User: An arginine on the target's helical surface pairs with glutamates from a two-helix minibinder. The target is an I/LWEQ domain-containing protein from Gongylonema pulchrum, possibly just one domain of it.

Target sequence: MLVACKVKSDLDSRAMQRLQSAGHAVKTATEHLVHAARSAIHEDERTFIISQRMVSGIAQVMDAQEQVLRKERELIEARGKLAALNKARYERGISPSADR

Starting binder: MSEERRRRRRRDKQRFLDLADDLLDTYENAEEVTEELIEETDDDELKEELEEQAEVISAARGELGEAAGRIADDMEELIEADD

How should I read the effects of changing this binder?

Advisor: All structures and binding effects here are computed, and only experiments could confirm them. Each mutant is compared with the reference, the best design so far.

User: Do phenylalanine in place of Glu49, tyrosine in place of Met75, aspartate in place of Glu77 and lysine in place of Leu78 leave binding unchanged?

Advisor: No, predicted binding drops sharply, with no reliable pose. In the reference, these second-helix glutamates pair with target Lys71 and Arg53, while Met75 and Leu78 cover target Met54, Thr47 and Ile50. Lysine probably suits that greasy patch poorly.

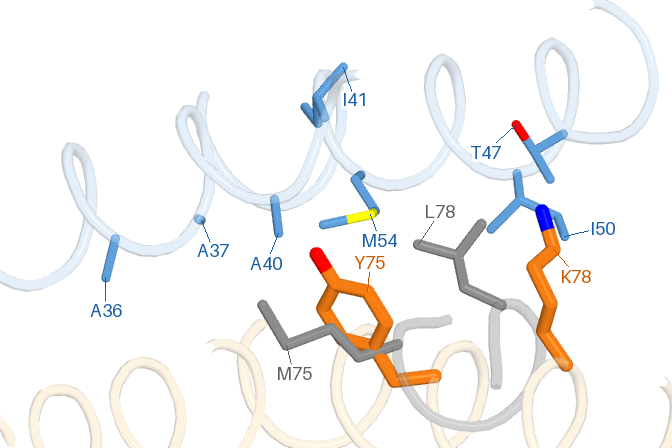
Lys78 and Tyr75, overlaid on the reference pose, near target Thr47, Ile50 and Met54, with old side chains gray, new ones orange and the target blue. Here and below, any dashes link polar atoms that lie close in one sampled model; the text counts only contacts that most of the models share.

User: Is the mutant with phenylalanine in place of Arg15, histidine in place of Asp42, methionine in place of Ile57 and tyrosine in place of Ile71 better, worse or the same?

Advisor: Much worse, as modelled. Ile71 fits against target Gly57 and Ile58; the bulkier tyrosine lies on Ile50 and Met54 instead, and the binder shifts. In the binder's loop, position 42 loses its backbone hydrogen bond to target Asp10.

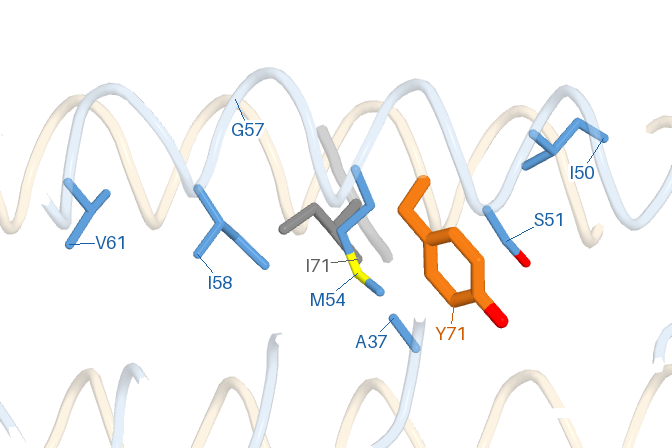
Tyrosine in place of Ile71, with target Ile50, Met54, Gly57 and Ile58.

User: With asparagine in place of Glu36 and lysine in place of Leu46, is binding stronger or weaker?

Advisor: Far weaker, by prediction. Neutral Asn36 loses the salt bridge to target Arg18. Leu46 nestles among target Leu11, Ala78, Arg79 and Leu82, whereas lysine only grazes Arg79, possibly repelled by its charge.

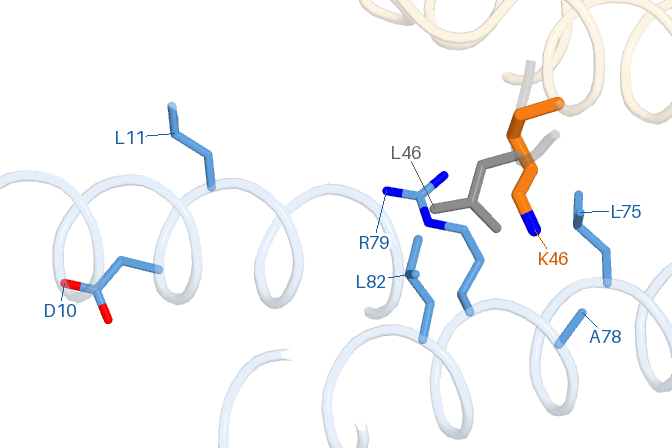
Lysine in place of Leu46, with target Leu11, Ala78, Arg79 and Leu82.

User: Do tyrosine in place of Asp12 and aspartate in place of Glu36 reduce affinity?

Advisor: Yes, predicted affinity falls greatly, and placement becomes uncertain. Aspartate may be too short to reach target Arg18, or tyrosine too large where Asp12 skims target Ala40.

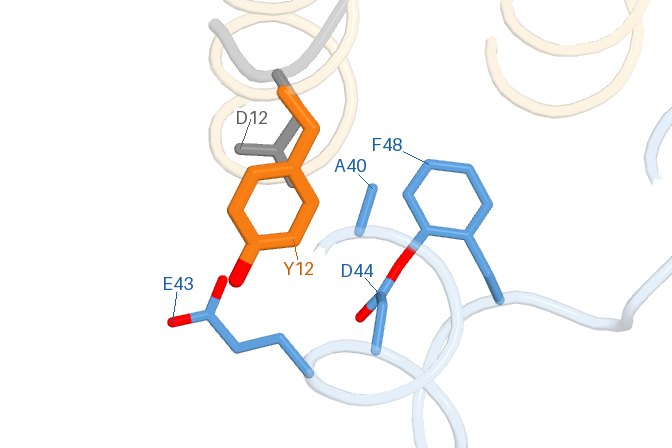
Tyrosine in place of Asp12, with target Ala40, Glu43 and Asp44.

User: Is binding unchanged with serine in place of Arg5, phenylalanine in place of Thr26, methionine in place of Tyr27 and tryptophan in place of Met75?

Advisor: No, computed binding goes far down, without a dependable pose. Thr26 lies against target Ala25 and Val26, where a ring may not fit. Methionine also lacks the hydroxyl with which Tyr27 presumably bonds to target Gln65's backbone.

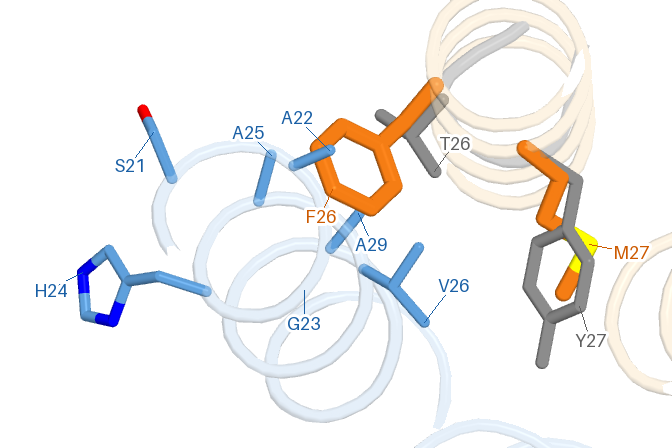
Phe26 and Met27, overlaid on the reference pose, near target Ala25 and Val26.

User: How does the mutant with arginine in place of Lys13, isoleucine in place of Leu37, and phenylalanine in place of both Gln53 and Asp74 compare?

Advisor: Worse, in the prediction. Phe53 extends glutamine's contact with target Lys71 to Leu19, Val68 and Glu72. However, Phe74 gives up the salt bridge to target Arg53, and Ile37 leaves target Leu11, so losses may outweigh that gain.

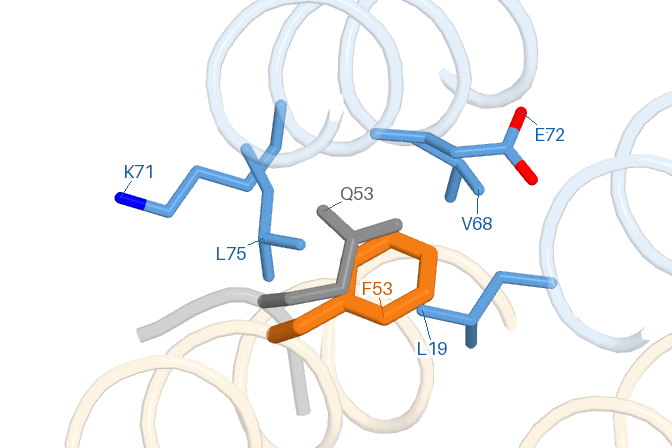
Phenylalanine in place of Gln53, with target Leu19, Val68, Lys71 and Glu72.

User: Would histidine in place of Arg9 and isoleucine in place of Leu19 make a stronger or weaker binder?

Advisor: A much weaker one is predicted, with no settled pose. Arg9 hardly reaches the target, but the binder's Leu19 rests on target His32 and Leu33. Isoleucine branches nearer the backbone and may fit there poorly.

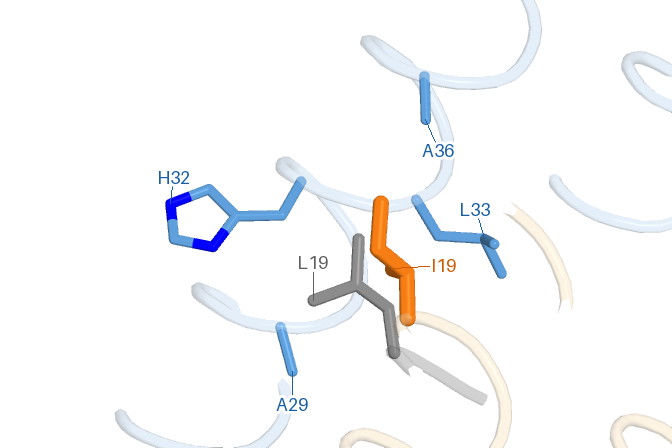
Isoleucine in place of binder Leu19, with target His32 and Leu33.

User: Does affinity fall with isoleucine in place of both Leu37 and Glu40, valine in place of Glu63 and phenylalanine in place of Asp74?

Advisor: Yes, steeply, as computed. Salt bridges to target Arg18 and Arg53 disappear, as do Glu63's hydrogen bonds to target Gln60 and Gln67. Ile37 keeps only target Ala15, so the added hydrophobic groups seem to offer little compensation.

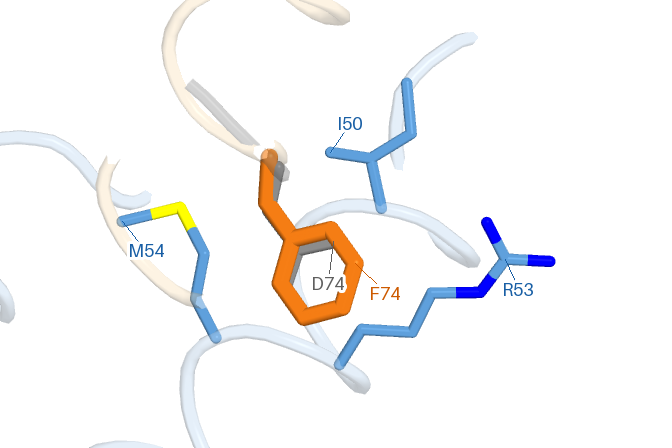
Phenylalanine in place of Asp74, with target Ile50, Arg53 and Met54.

User: Do alanine in place of Leu19 and phenylalanine in place of Leu23 leave binding unchanged?

Advisor: No, predicted binding declines greatly. Little Ala19 loses target His32. Leu23 spans target Ala29, Thr30 and Leu33, but phenylalanine retains just Ala29, suggesting that shape matters more than bulk along this first helix.

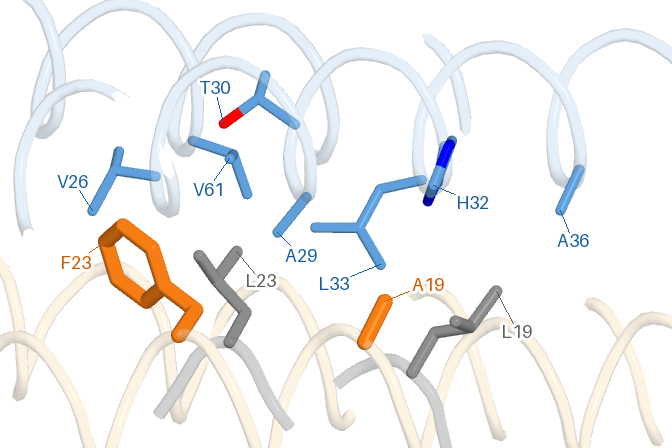
Ala19 and Phe23, with target Ala29, Thr30, His32 and Leu33.

User: Is the mutant with leucine in place of Phe16, tyrosine in place of Ala20, isoleucine in place of Leu64 and serine in place of Ile71 better or worse?

Advisor: Far worse by prediction, and it cannot be placed reliably. Phe16 covers target Leu33 and Ala37, Leu64 meets target Val61, and Ile71 meets target Ile58. Reshaping so much hydrophobic surface together obscures which change matters.

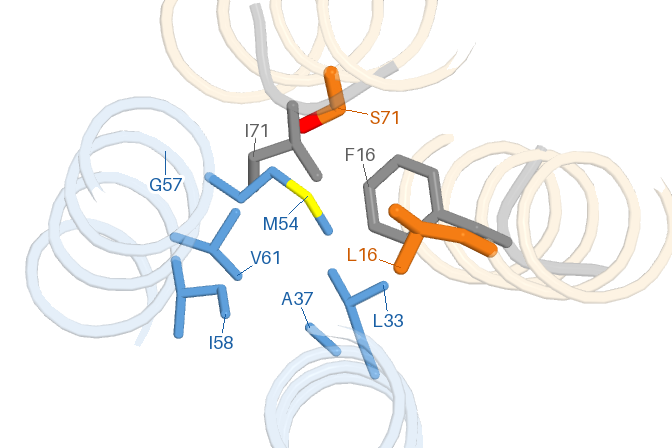
Leu16 and Ser71, with target Leu33, Ala37, Gly57 and Ile58.

User: With leucine in place of Asp43 and arginine in place of Leu64, would you expect stronger or weaker binding?

Advisor: Much weaker, with no trustworthy modelled pose. Arginine would bring a charge against target Val61, a likely penalty. The loop's Asp43, which touches target Asp10 and Leu82, could also matter.

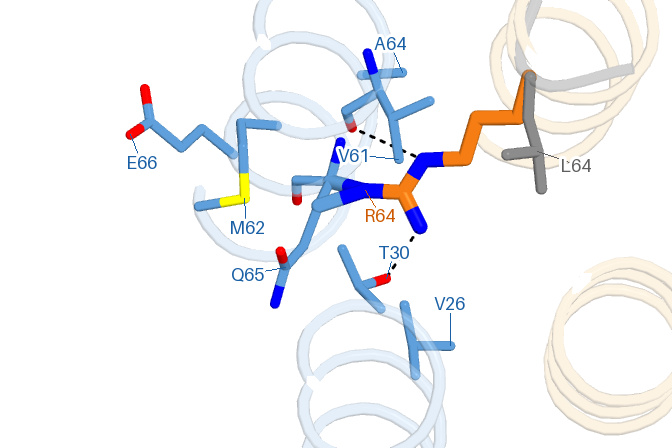
Arginine in place of Leu64, with target Val26, Thr30 and Val61.

User: Do isoleucine in place of Leu19 and alanine in place of Ile71 reduce affinity?

Advisor: Yes, the predicted loss is large and the pose unresolved. Alanine probably leaves a gap over target Gly57 and Ile58. Ile19 again accompanies a decline, though it is never tested alone.

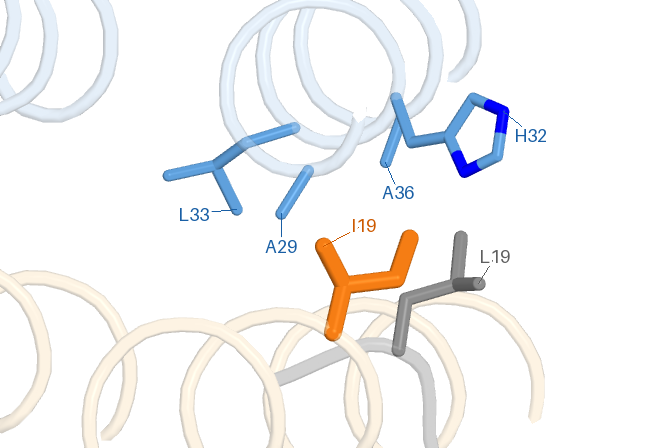
Isoleucine in place of binder Leu19, with target Ala29, His32 and Leu33.

User: Do alanine in place of Thr26 and phenylalanine in place of Ala30 leave binding unchanged?

Advisor: No, predicted binding goes up, and this becomes the reference. Ala30 only brushes target Ala22 and Val26. Phenylalanine reaches across target Leu19, Ala22, Gly23, Val26, Val68 and Glu72, apparently filling a hollow left by small residues between helices. Ala26 keeps its contact with target Val26 and may contribute too.

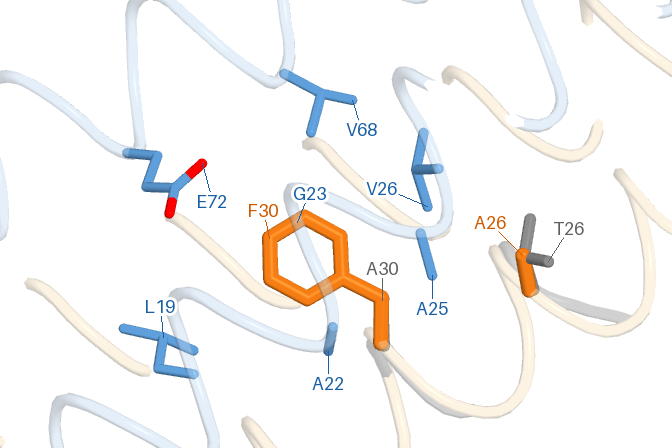
Phe30 and Ala26, with target Ala22, Gly23, Val26 and Val68.

User: How does the mutant with phenylalanine in place of both Leu23 and Leu37, valine in place of Ile57 and valine in place of Ala67 compare?

Advisor: Much worse, as computed. Phe23 trades target Val26 for Val61, shorter Val57 nearly loses target Val68, and Glu52's salt bridge to target Lys71 breaks. Phe37 and Val67 touch more of the target, so extra contact is no guarantee.

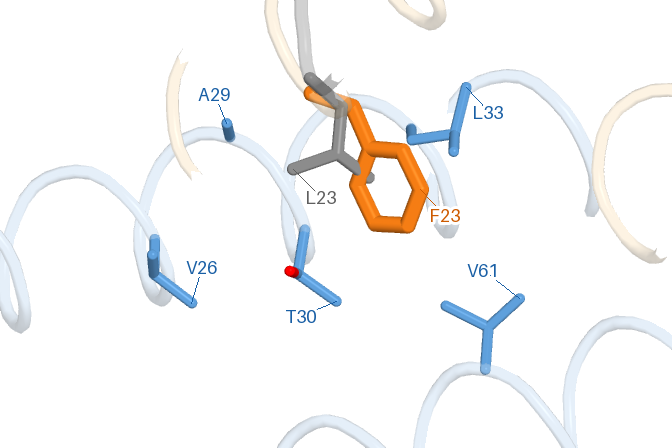
Phenylalanine in place of Leu23, with target Val26, Leu33 and Val61.

User: Would tyrosine in place of Arg9 and glutamate in place of Val56 make binding stronger or weaker?

Advisor: Far weaker, by prediction. Val56 sits on target Gln67 and Val68; glutamate leaves them for Lys71, plausibly because a charge suits that snug spot poorly. Tyr9 here lacks the hydrogen bond that the current reference's Arg9 makes to target His42.

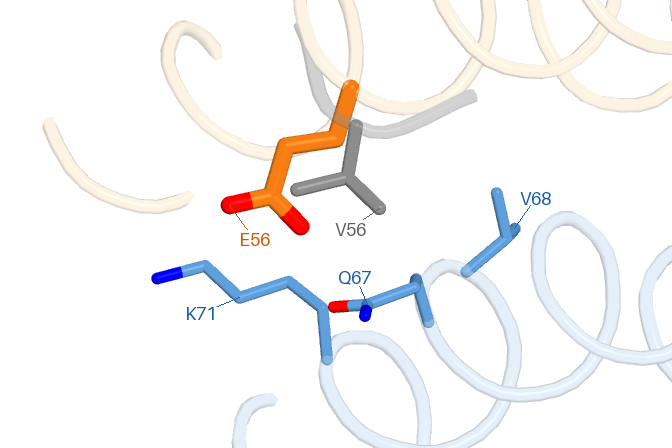
Glutamate in place of Val56, with target Gln67, Val68 and Lys71.

User: Do lysine in place of Glu49 and leucine in place of Asp74 reduce affinity?

Advisor: No, predicted affinity stays about level, and the reference is kept. The binder shifts: position 49 moves from target Leu75 to Val68, and position 74 from target Arg53 to Arg46. New contacts may offset the lost salt bridge, which appears dispensable in this pose.

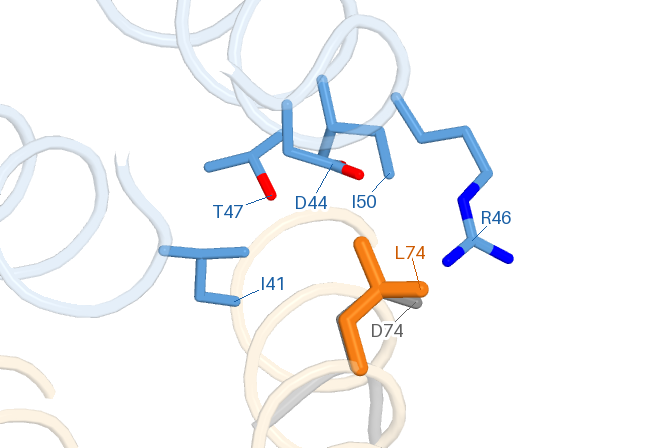
Leucine in place of Asp74, with the reference overlaid on the mutant pose, near target Arg46, Thr47 and Ile50.

User: Is binding unchanged with tyrosine in place of Arg9, leucine in place of both Gln53 and Ala81, and glutamate in place of Asp82?

Advisor: No, computed binding rises, making this the reference. Leu53 keeps target Lys71 and Glu72 and adds target Leu19, plausibly extending the hydrophobic patch beside Phe30. Tyr9 now hydrogen-bonds to target His42, Glu82 preserves a salt bridge to target Arg46, and Leu81 makes only light contact. No single change can take the credit.

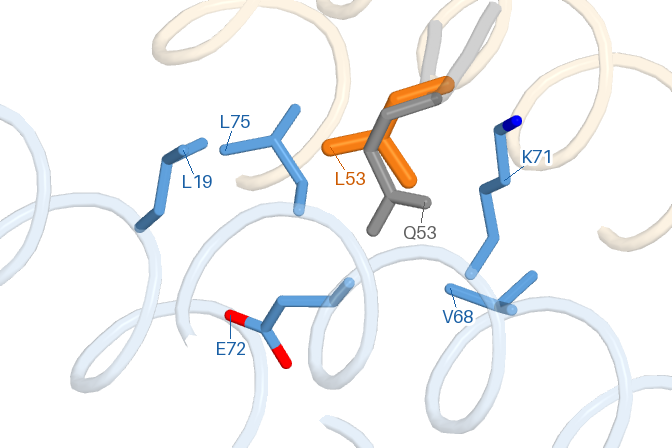
Leucine in place of Gln53, with target Leu19, Lys71 and Glu72.

User: Is the mutant with alanine in place of both Leu46 and Asp74, aspartate in place of Glu63 and lysine in place of Arg70 better or worse?

Advisor: Far worse, as modelled, and the binder shifts. Ala46 loses target Arg79, and Ala74 cannot pair with target Arg53. Arg70's hydrogen bond to target Gln60 goes, leaving Lys70 near Arg53, where like charges may repel.

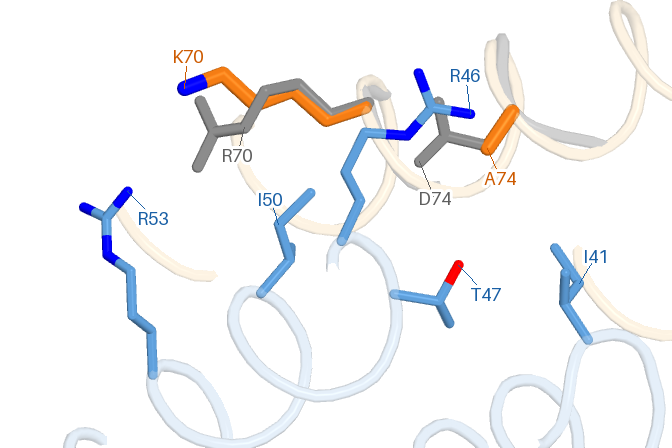
Ala74 and Lys70, with the reference overlaid on the mutant pose, near target Arg46, Ile50 and Arg53.

User: Which design comes out best?

Advisor: The one carrying Tyr9, Ala26, Phe30, Leu53, Leu81 and Glu82. It is predicted to bind far better than the start, with a confidently modelled interface.

Its sequence: MSEERRRRYRRDKQRFLDLADDLLDAYENFEEVTEELIEETDDDELKEELEELAEVISAARGELGEAAGRIADDMEELIELED

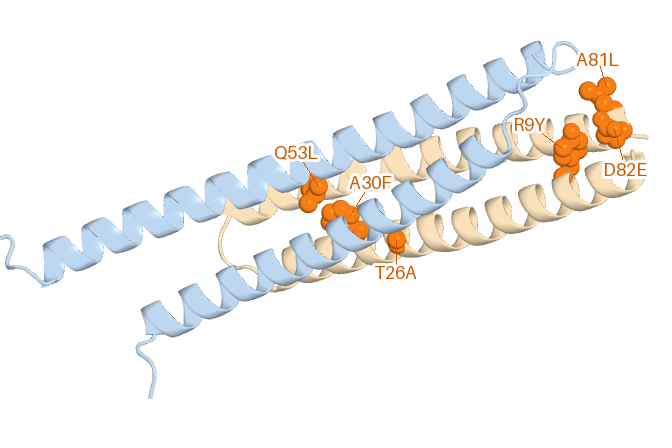
The final complex, with the target pale blue, the binder pale orange and changed side chains as orange spheres.

User: What does this target want from a binder?

Advisor: The predictions favor a continuous hydrophobic face: an aromatic ring at binder position 30 over target Ala22, Gly23 and Val26, small alanine at 26, and leucine at 53 reaching target Leu19. They favor keeping the binder's Phe16, Leu19 and Leu23 along target Ala29 to Ala37, Val56 and Ile57 on target Val68, Leu64 on target Val61, and Ile71 on target Gly57 and Ile58.

Around that face, they favor acidic side chains: Glu36 and Glu40 for target Arg18, Glu52 for target Lys71, and Glu77 and, less strictly, Asp74 for target Arg53. They disfavor charges at binder positions 46, 56, 64 and 78, a ring at 23, and reshaping 19 or 71. Because every mutant combines changes, these preferences for individual positions remain inferences.